# Design review: a nanobody against 7,8-dihydroneopterin aldolase

The starting design was a 118-residue nanobody that could not be placed on its target with confidence. That target was 7,8-dihydroneopterin aldolase, a folate biosynthesis enzyme, from Bacillaceae.

Target: MDKIHVKGMKFYGYHGLYPEENKLGQRYIVHLTIETDLSKAGKTDHMDNSIDYGRIYEVTKEIVEGRARKLVEALAEDIASQLFHAFPTINGINVEIEKPEAPIPGQFDAVGVEIYRENPL

Starting nanobody: QVQLVETGGGLVQPGGSLKLSCAASGSNIRFYFMGWYRQAPGKQRELVATMSYRGGTYSEDSVKGRFTISRDNAKNTVYLQMNSLKPEDTAVYYCNAFDYGFGRERYWGQGTQVTVSS

Predicted complex (target, then binder):
Amino acid sequence: MDKIHVKGMKFYGYHGLYPEENKLGQRYIVHLTIETDLSKAGKTDHMDNSIDYGRIYEVTKEIVEGRARKLVEALAEDIASQLFHAFPTINGINVEIEKPEAPIPGQFDAVGVEIYRENPL
Amino acid sequence: QVQLVETGGGLVQPGGSLKLSCAASGSNIRFYFMGWYRQAPGKQRELVATMSYRGGTYSEDSVKGRFTISRDNAKNTVYLQMNSLKPEDTAVYYCNAFDYGFGRERYWGQGTQVTVSS
């Protein structure tokens, strides 16, 4: 399956179970791998047959910088769900969320989650 | 295992200032979210101010602009500078160290009384 990559999207959010996370916030890095057929866009050289990277970024930003979630797993699910809604031609989405500012300084580059979802439709 | 000892509480007139200190031993404060909580009689313990191990700070709206959290890593000590004190600030103030990384443990001091009264 052909793929679109949107890597290293940087956001600031207030997600988490603890008041310190909800009040201080922290940086989040989101990496997307989107499975979709790119052959028509490639053959026709028309943007109407592809998916705008800018729109993918805006949908993702709206979710990550929107209401706080308790779990990053829920954040990742919402990103996948909203992208399927916005772009019904997506076949599958890999969502990776990193928290590079985890409170274990010097021991990790980041902690986070990675999920894969197929289009439910 | 971090042990926390608060000092600097006392009786102060409205509009006055106090500086609370929280001396830590047994571990380095840079590995924790450090914070101050307070508990007024008959109320639940509430977050007043917190500081991340990278130095980002937060203060509750009711104390914002009046209370400042800070730290001295060399002395392994966290401070709460309290200015423009009001009777509503009367409470026992607790230092807290939160180990988010492992075990999600919270460590508390014994508290120091702050009383704002004429």

All structures and binding outcomes here were computed rather than measured. Numbering runs sequentially along each chain, without an antibody scheme. Each mutant paired two binder replacements and was compared with the current lead, the best design at that point.

## The CDR2 and CDR3 loops

Modelling p.Tyr53Phe + p.Tyr100Leu suggested better binding than the start. A defined pose emerged, with Phe53 in CDR2 against target Ala102, Pro103 and Pro105, and Leu100 in CDR3 against target Tyr18, Glu21 and Pro103. Less polar side chains plausibly suited this proline-rich surface, and the mutant became the current lead.

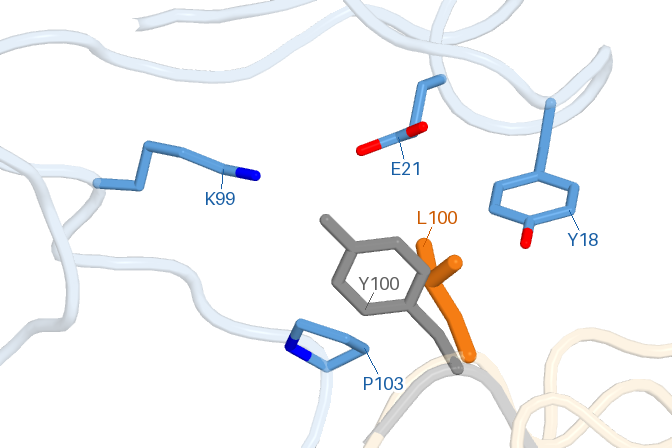
The p.Tyr100Leu replacement, old side chain gray and new orange, with target Tyr18, Glu21, Lys99 and Pro103 in blue. The close-ups each come from a single predicted structure, whose polar contacts are dashed; the text goes by what most predictions agree on, which may be fewer bonds.

With p.Thr57Ala + p.Tyr58Ser, the nanobody was predicted to bind more poorly than the current lead. In CDR2, Tyr58 had rested on target Lys23 and Leu24, while Thr57 only grazed Leu24. The pose became uncertain, perhaps because serine could not cover those helix residues as the ring had.

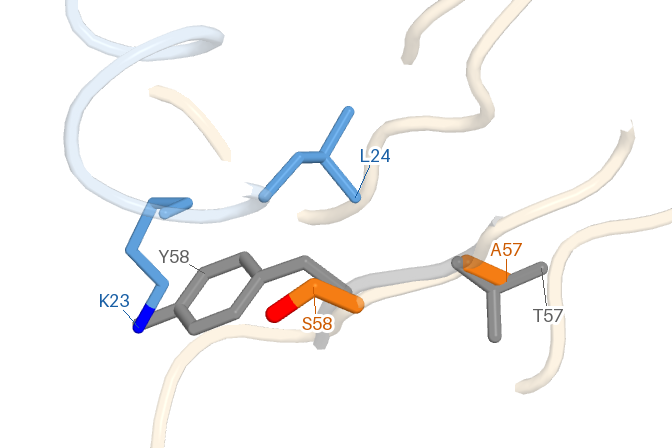
The p.Thr57Ala + p.Tyr58Ser replacements with target Lys23 and Leu24.

For p.Asp99Asn + p.Arg104Glu in CDR3, the prediction was a large improvement. Asn99 met target Pro105, where aspartate had made no consistent contact, and Glu104 lay against target Tyr18 as arginine had. Binder Leu47 gained target Pro19 and Lys23, and Phe53 gained target Ile104, although Arg54 left target Glu101 and Leu100 left target Glu21. A neutral amide may have been easier to bury beside proline than a charge. Both replacements were carried forward.

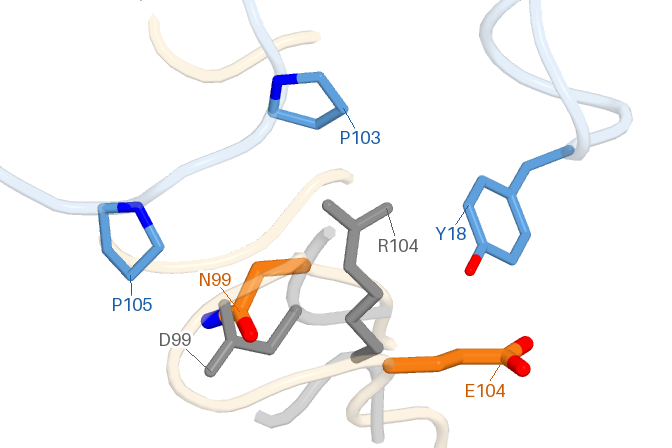
The p.Asp99Asn + p.Arg104Glu replacements with target Tyr18, Pro103 and Pro105.

Next came p.Thr50Phe + p.Arg106Lys, predicted to reduce binding sharply. Both original residues had engaged target Glu20, Thr50 by packing and Arg106 through a salt bridge, and no reliable pose remained. The ring may have crowded the glutamate, or lysine may have lacked arginine's reach.

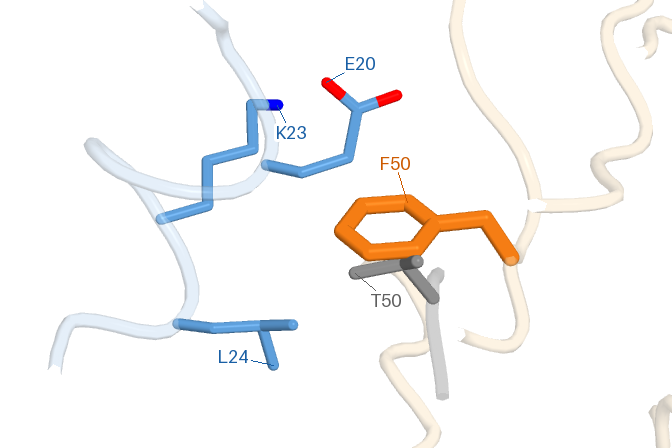
The p.Thr50Phe replacement with target Glu20, Lys23 and Leu24.

Modelling p.Gly56Trp + p.Leu100Ile suggested poorer binding. Gly56 had only brushed target Leu24, whereas tryptophan reached target Tyr12, Arg27 and Glu101. Ile100 kept leucine's packing on target Tyr18 and Pro103 and its backbone hydrogen bond to Pro103. The contacts did not explain the decline.

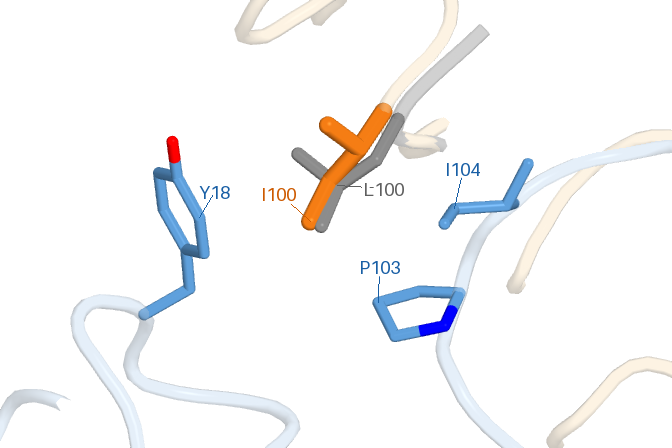
The p.Leu100Ile replacement with target Tyr18, Pro103 and Ile104.

With p.Ser52Lys + p.Gly101Ala, the nanobody was expected to bind better than the current lead. Ser52 had scarcely reached target Leu24. Lys52 lay against it, hydrogen-bonded to target Tyr12 and the Gly25 backbone, and formed a salt bridge with target Glu101. Binder Ala101 turned a glancing contact with target Pro105 into packing. Lysine's long stem and charged tip seemed well matched to this mixed patch, though the alanine methyl may also have helped. This mutant became the current lead.

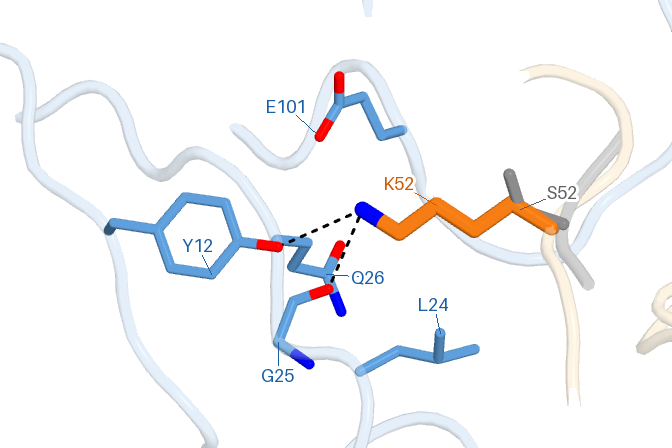
The p.Ser52Lys replacement with target Tyr12, Leu24, Gly25, Gln26 and Glu101.

## Aromatic residues facing the target helix and proline loop

For p.Phe33Thr + p.Asn99Val, the prediction was a severe impairment. Phe33 in CDR1 had spanned target Glu20, Leu24 and Pro103, while Asn99 had met target Pro105. The mutant had no dependable placement, possibly because threonine was too short to bridge helix and loop.

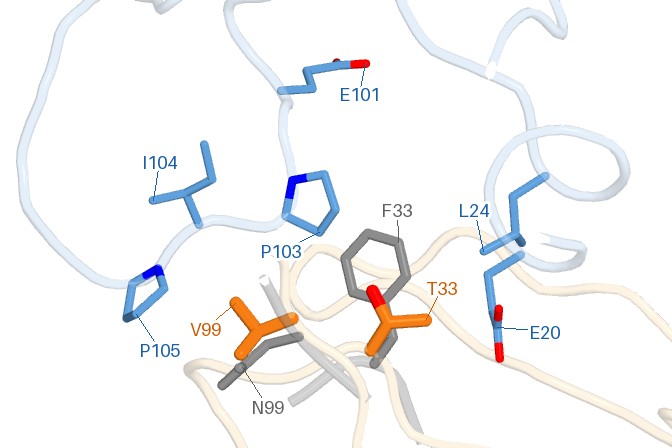
The p.Phe33Thr + p.Asn99Val replacements with target Glu20, Leu24, Pro103 and Pro105.

Next, p.Phe33Tyr + p.Tyr58Arg was predicted to reduce binding greatly. Tyr33 kept target Glu20 and Pro103 and hydrogen-bonded to the target Glu101 backbone, but lost Leu24. Arg58 kept target Leu24 and exchanged Lys23 for packing and a hydrogen bond at Tyr12. Binder Phe31 and Thr50 also lost contacts, so the new polar bonds apparently did not repay the disturbed packing.

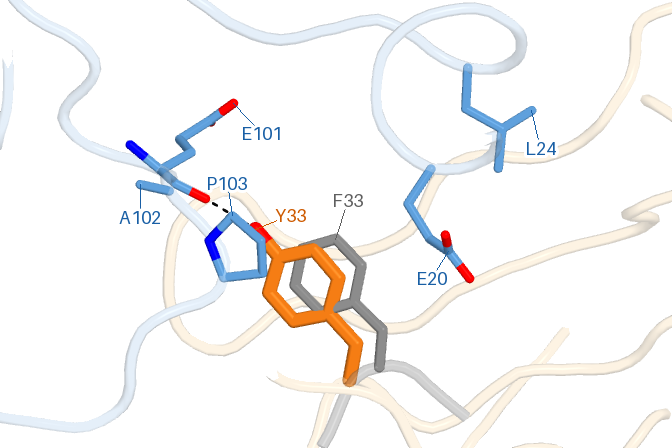
The p.Phe33Tyr replacement with target Glu20, Leu24, Glu101, Ala102 and Pro103.

Modelling p.Phe31Ile + p.Tyr58Asp suggested far poorer binding. Phe31 in CDR1 had covered target Pro105, and Tyr58 target Lys23 and Leu24. Without these rings the pose was unresolved. Aspartate could in principle pair with lysine, but was probably poor cover for its hydrocarbon stem and the neighbouring leucine.

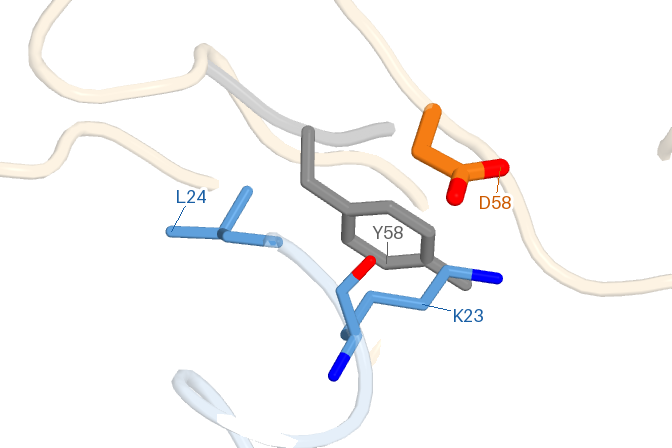
The p.Tyr58Asp replacement with target Lys23 and Leu24.

With p.Phe98Trp + p.Leu100Tyr, the nanobody was expected to be a much poorer binder. Both CDR3 residues had pressed against target Tyr18 and Pro103, with Phe98 also meeting Glu20. No convincing pose survived, suggesting too little room for the larger pair.

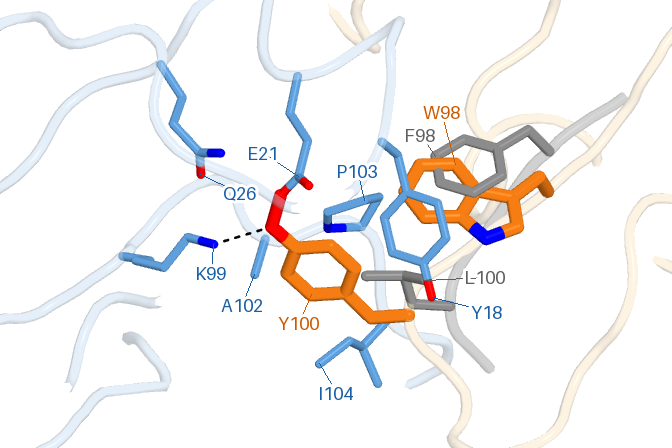
The p.Phe98Trp + p.Leu100Tyr replacements with target residues including Tyr18, Glu21 and Pro103.

For p.Gly56Asn + p.Phe98Leu, the prediction was a large impairment. Asn56 gained a hydrogen bond to the target Leu24 backbone. Leu98 kept target Tyr18 and Glu20 but lost Pro103, and binder Phe53 came away from target Pro103 and Ile104. Leucine may have been too small to support that loop.

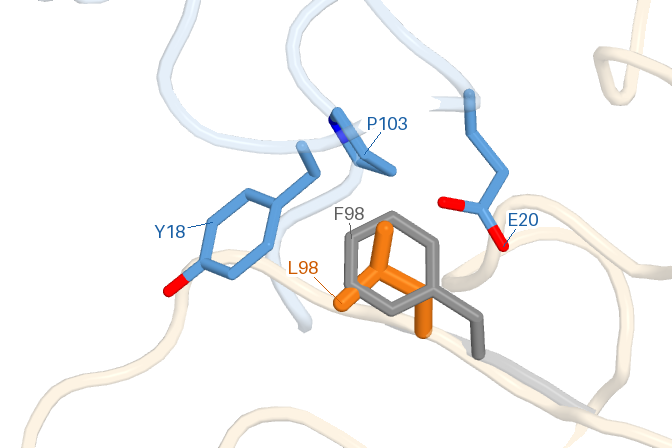
The p.Phe98Leu replacement with target Tyr18, Glu20 and Pro103.

Then came p.Thr50Val + p.Leu100Phe, predicted to weaken binding severely. Thr50 had touched target Glu20 and Leu24, and Leu100 target Tyr18 and Pro103, but the mutant could not be placed reliably. Valine removed a hydroxyl near an acid, while phenylalanine, like tyrosine before it, may have been too bulky at position 100.

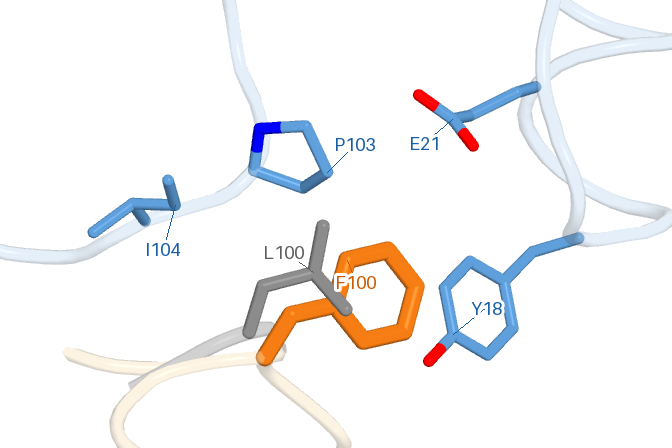
The p.Leu100Phe replacement with target Tyr18, Glu21, Pro103 and Ile104.

Modelling p.Thr57Tyr + p.Tyr58Val suggested much weaker binding. Tyr57 found no stable partner, Val58 held target Leu24 but not Lys23, and binder Phe31 lost target Pro105. As with serine, arginine and aspartate, valine seemed unable to match tyrosine's coverage of the helix.

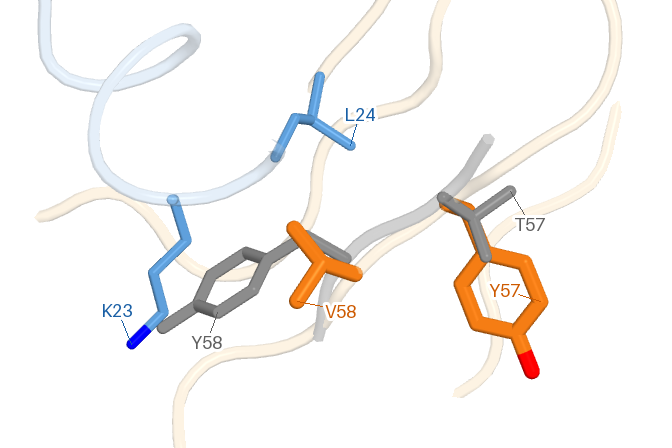
The p.Thr57Tyr + p.Tyr58Val replacements with target Lys23 and Leu24.

With p.Phe33Ala + p.Phe98Ile, predicted binding fell far below the current lead. Ala33 retained only target Glu20, and Ile98 only target Tyr18 and Glu20. Both lost target Pro103, as did binder Phe53. New contacts elsewhere in CDR3 apparently could not replace the rings around that proline.

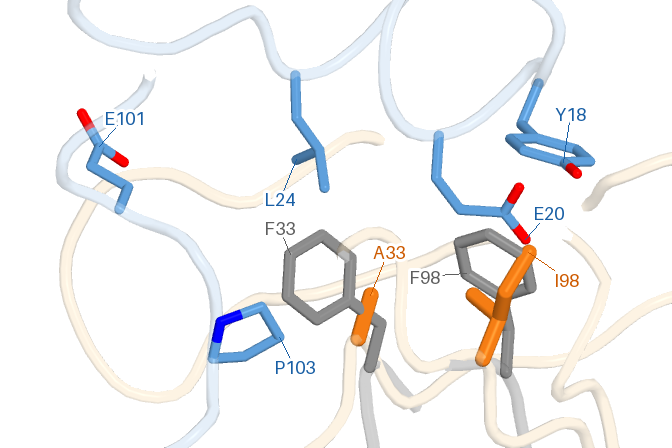
The p.Phe33Ala + p.Phe98Ile replacements with target Tyr18, Glu20, Leu24, Glu101 and Pro103.

## Around target Tyr18 and Glu20

For p.Gly56Phe + p.Glu104Tyr, the computed result was a large impairment. Phe56 reached target Tyr12, and Tyr104 lay on target Tyr18 as glutamate had. Binder Asn99 and Leu100 gained loop contacts, but Leu47 lost target Pro19 and Lys23, and Phe53 lost target Pro103. The added bulk may have eased the framework away from the helix.

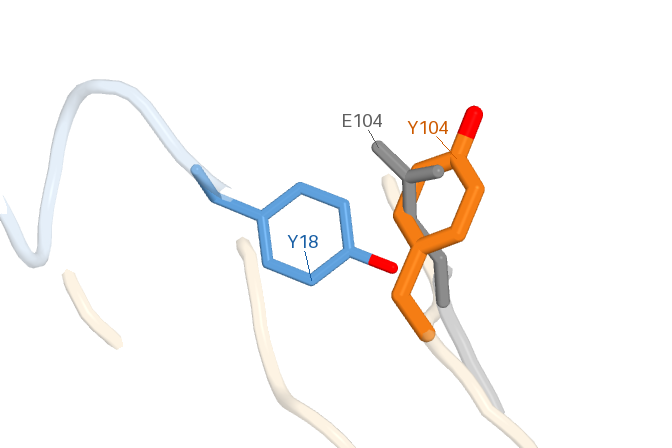
The p.Glu104Tyr replacement with target Tyr18.

Next, p.Thr50Leu + p.Met51Phe in CDR2 was predicted to reduce binding greatly. Leu50 still met target Glu20 and Leu24, while Phe51 lost methionine's marginal contact with Leu24. The pose shifted, moving binder Phe33 from target Glu20 and Leu24 toward Ile104 and Pro105, and Phe31 off Pro105. The larger pair probably did not fit the earlier seating.

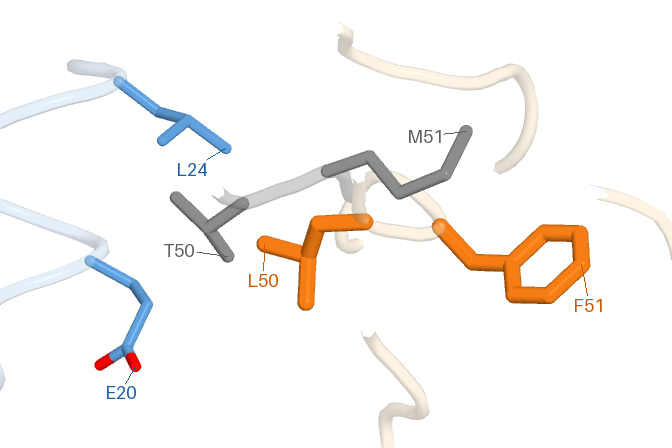
The p.Thr50Leu + p.Met51Phe replacements with target Glu20 and Leu24.

Modelling p.Phe31Tyr + p.Phe33Trp suggested poorer binding. Tyr31 met target Gly106 instead of Pro105. Trp33 kept phenylalanine's partners and added target Glu21, Gln26 and a hydrogen bond to the Glu101 backbone. However, binder Lys52 lost its bond to target Gly25, and Phe53 lost target Pro103 and Ile104, so the gains may have come at the expense of neighbouring residues.

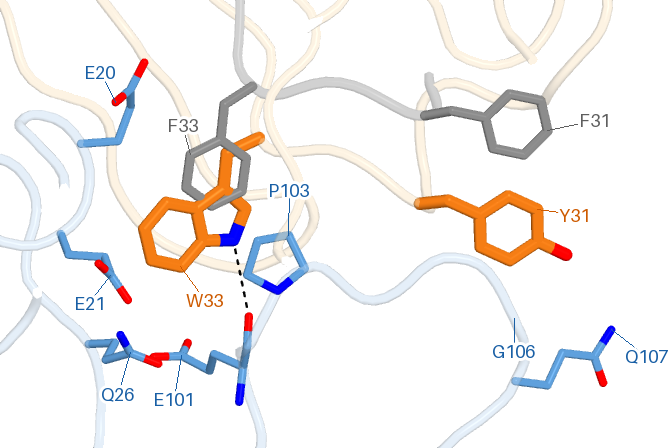
The p.Phe31Tyr + p.Phe33Trp replacements with target Glu20, Glu21, Gln26, Glu101, Pro103 and Gly106.

## The whole interface

The best design overall carried p.Ser52Lys + p.Tyr53Phe + p.Asp99Asn + p.Tyr100Leu + p.Gly101Ala + p.Arg104Glu. It had a confidently modelled interface and was predicted to bind far better than the start.

Final nanobody: QVQLVETGGGLVQPGGSLKLSCAASGSNIRFYFMGWYRQAPGKQRELVATMKFRGGTYSEDSVKGRFTISRDNAKNTVYLQMNSLKPEDTAVYYCNAFNLAFGEERYWGQGTQVTVSS

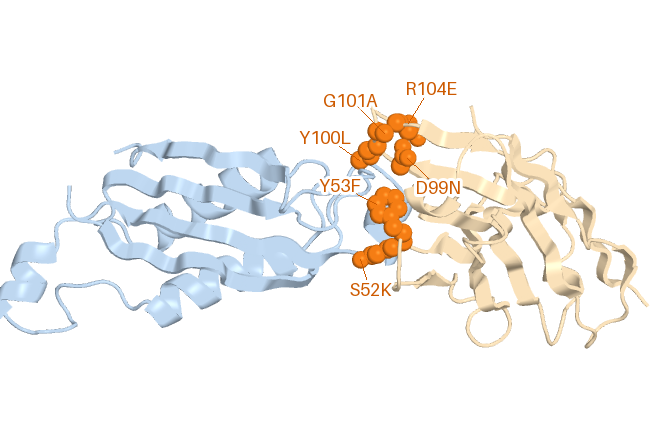
The final complex, with the target pale blue, the binder pale orange and side chains that differ from the start as orange spheres.

Because replacements came in pairs, preferences at single positions remained inferences. The predictions favored nonpolar cover for the target's Pro103 to Pro105 loop: phenylalanine at binder positions 31, 33, 53 and 98, Leu100 with its backbone hydrogen bond, and a small Ala101, alongside neutral Asn99. On the target helix they favored binder Tyr58 across Lys23 and Leu24, supported by framework Leu47 and compact Thr50.

The favored polar contacts were binder Lys52 reaching target Tyr12, Gly25 and Glu101, and binder Tyr37 and Arg106 holding target Glu20 by a hydrogen bond and a salt bridge, while binder Glu104 rested on target Tyr18. The predictions disfavored mutants that resized the rings at 33 or 98, replaced Tyr58 or Thr50, enlarged Gly56, or put an aromatic at 100. Extra contacts brought no predicted benefit when the existing packing on the helix and around target Pro103 was disturbed.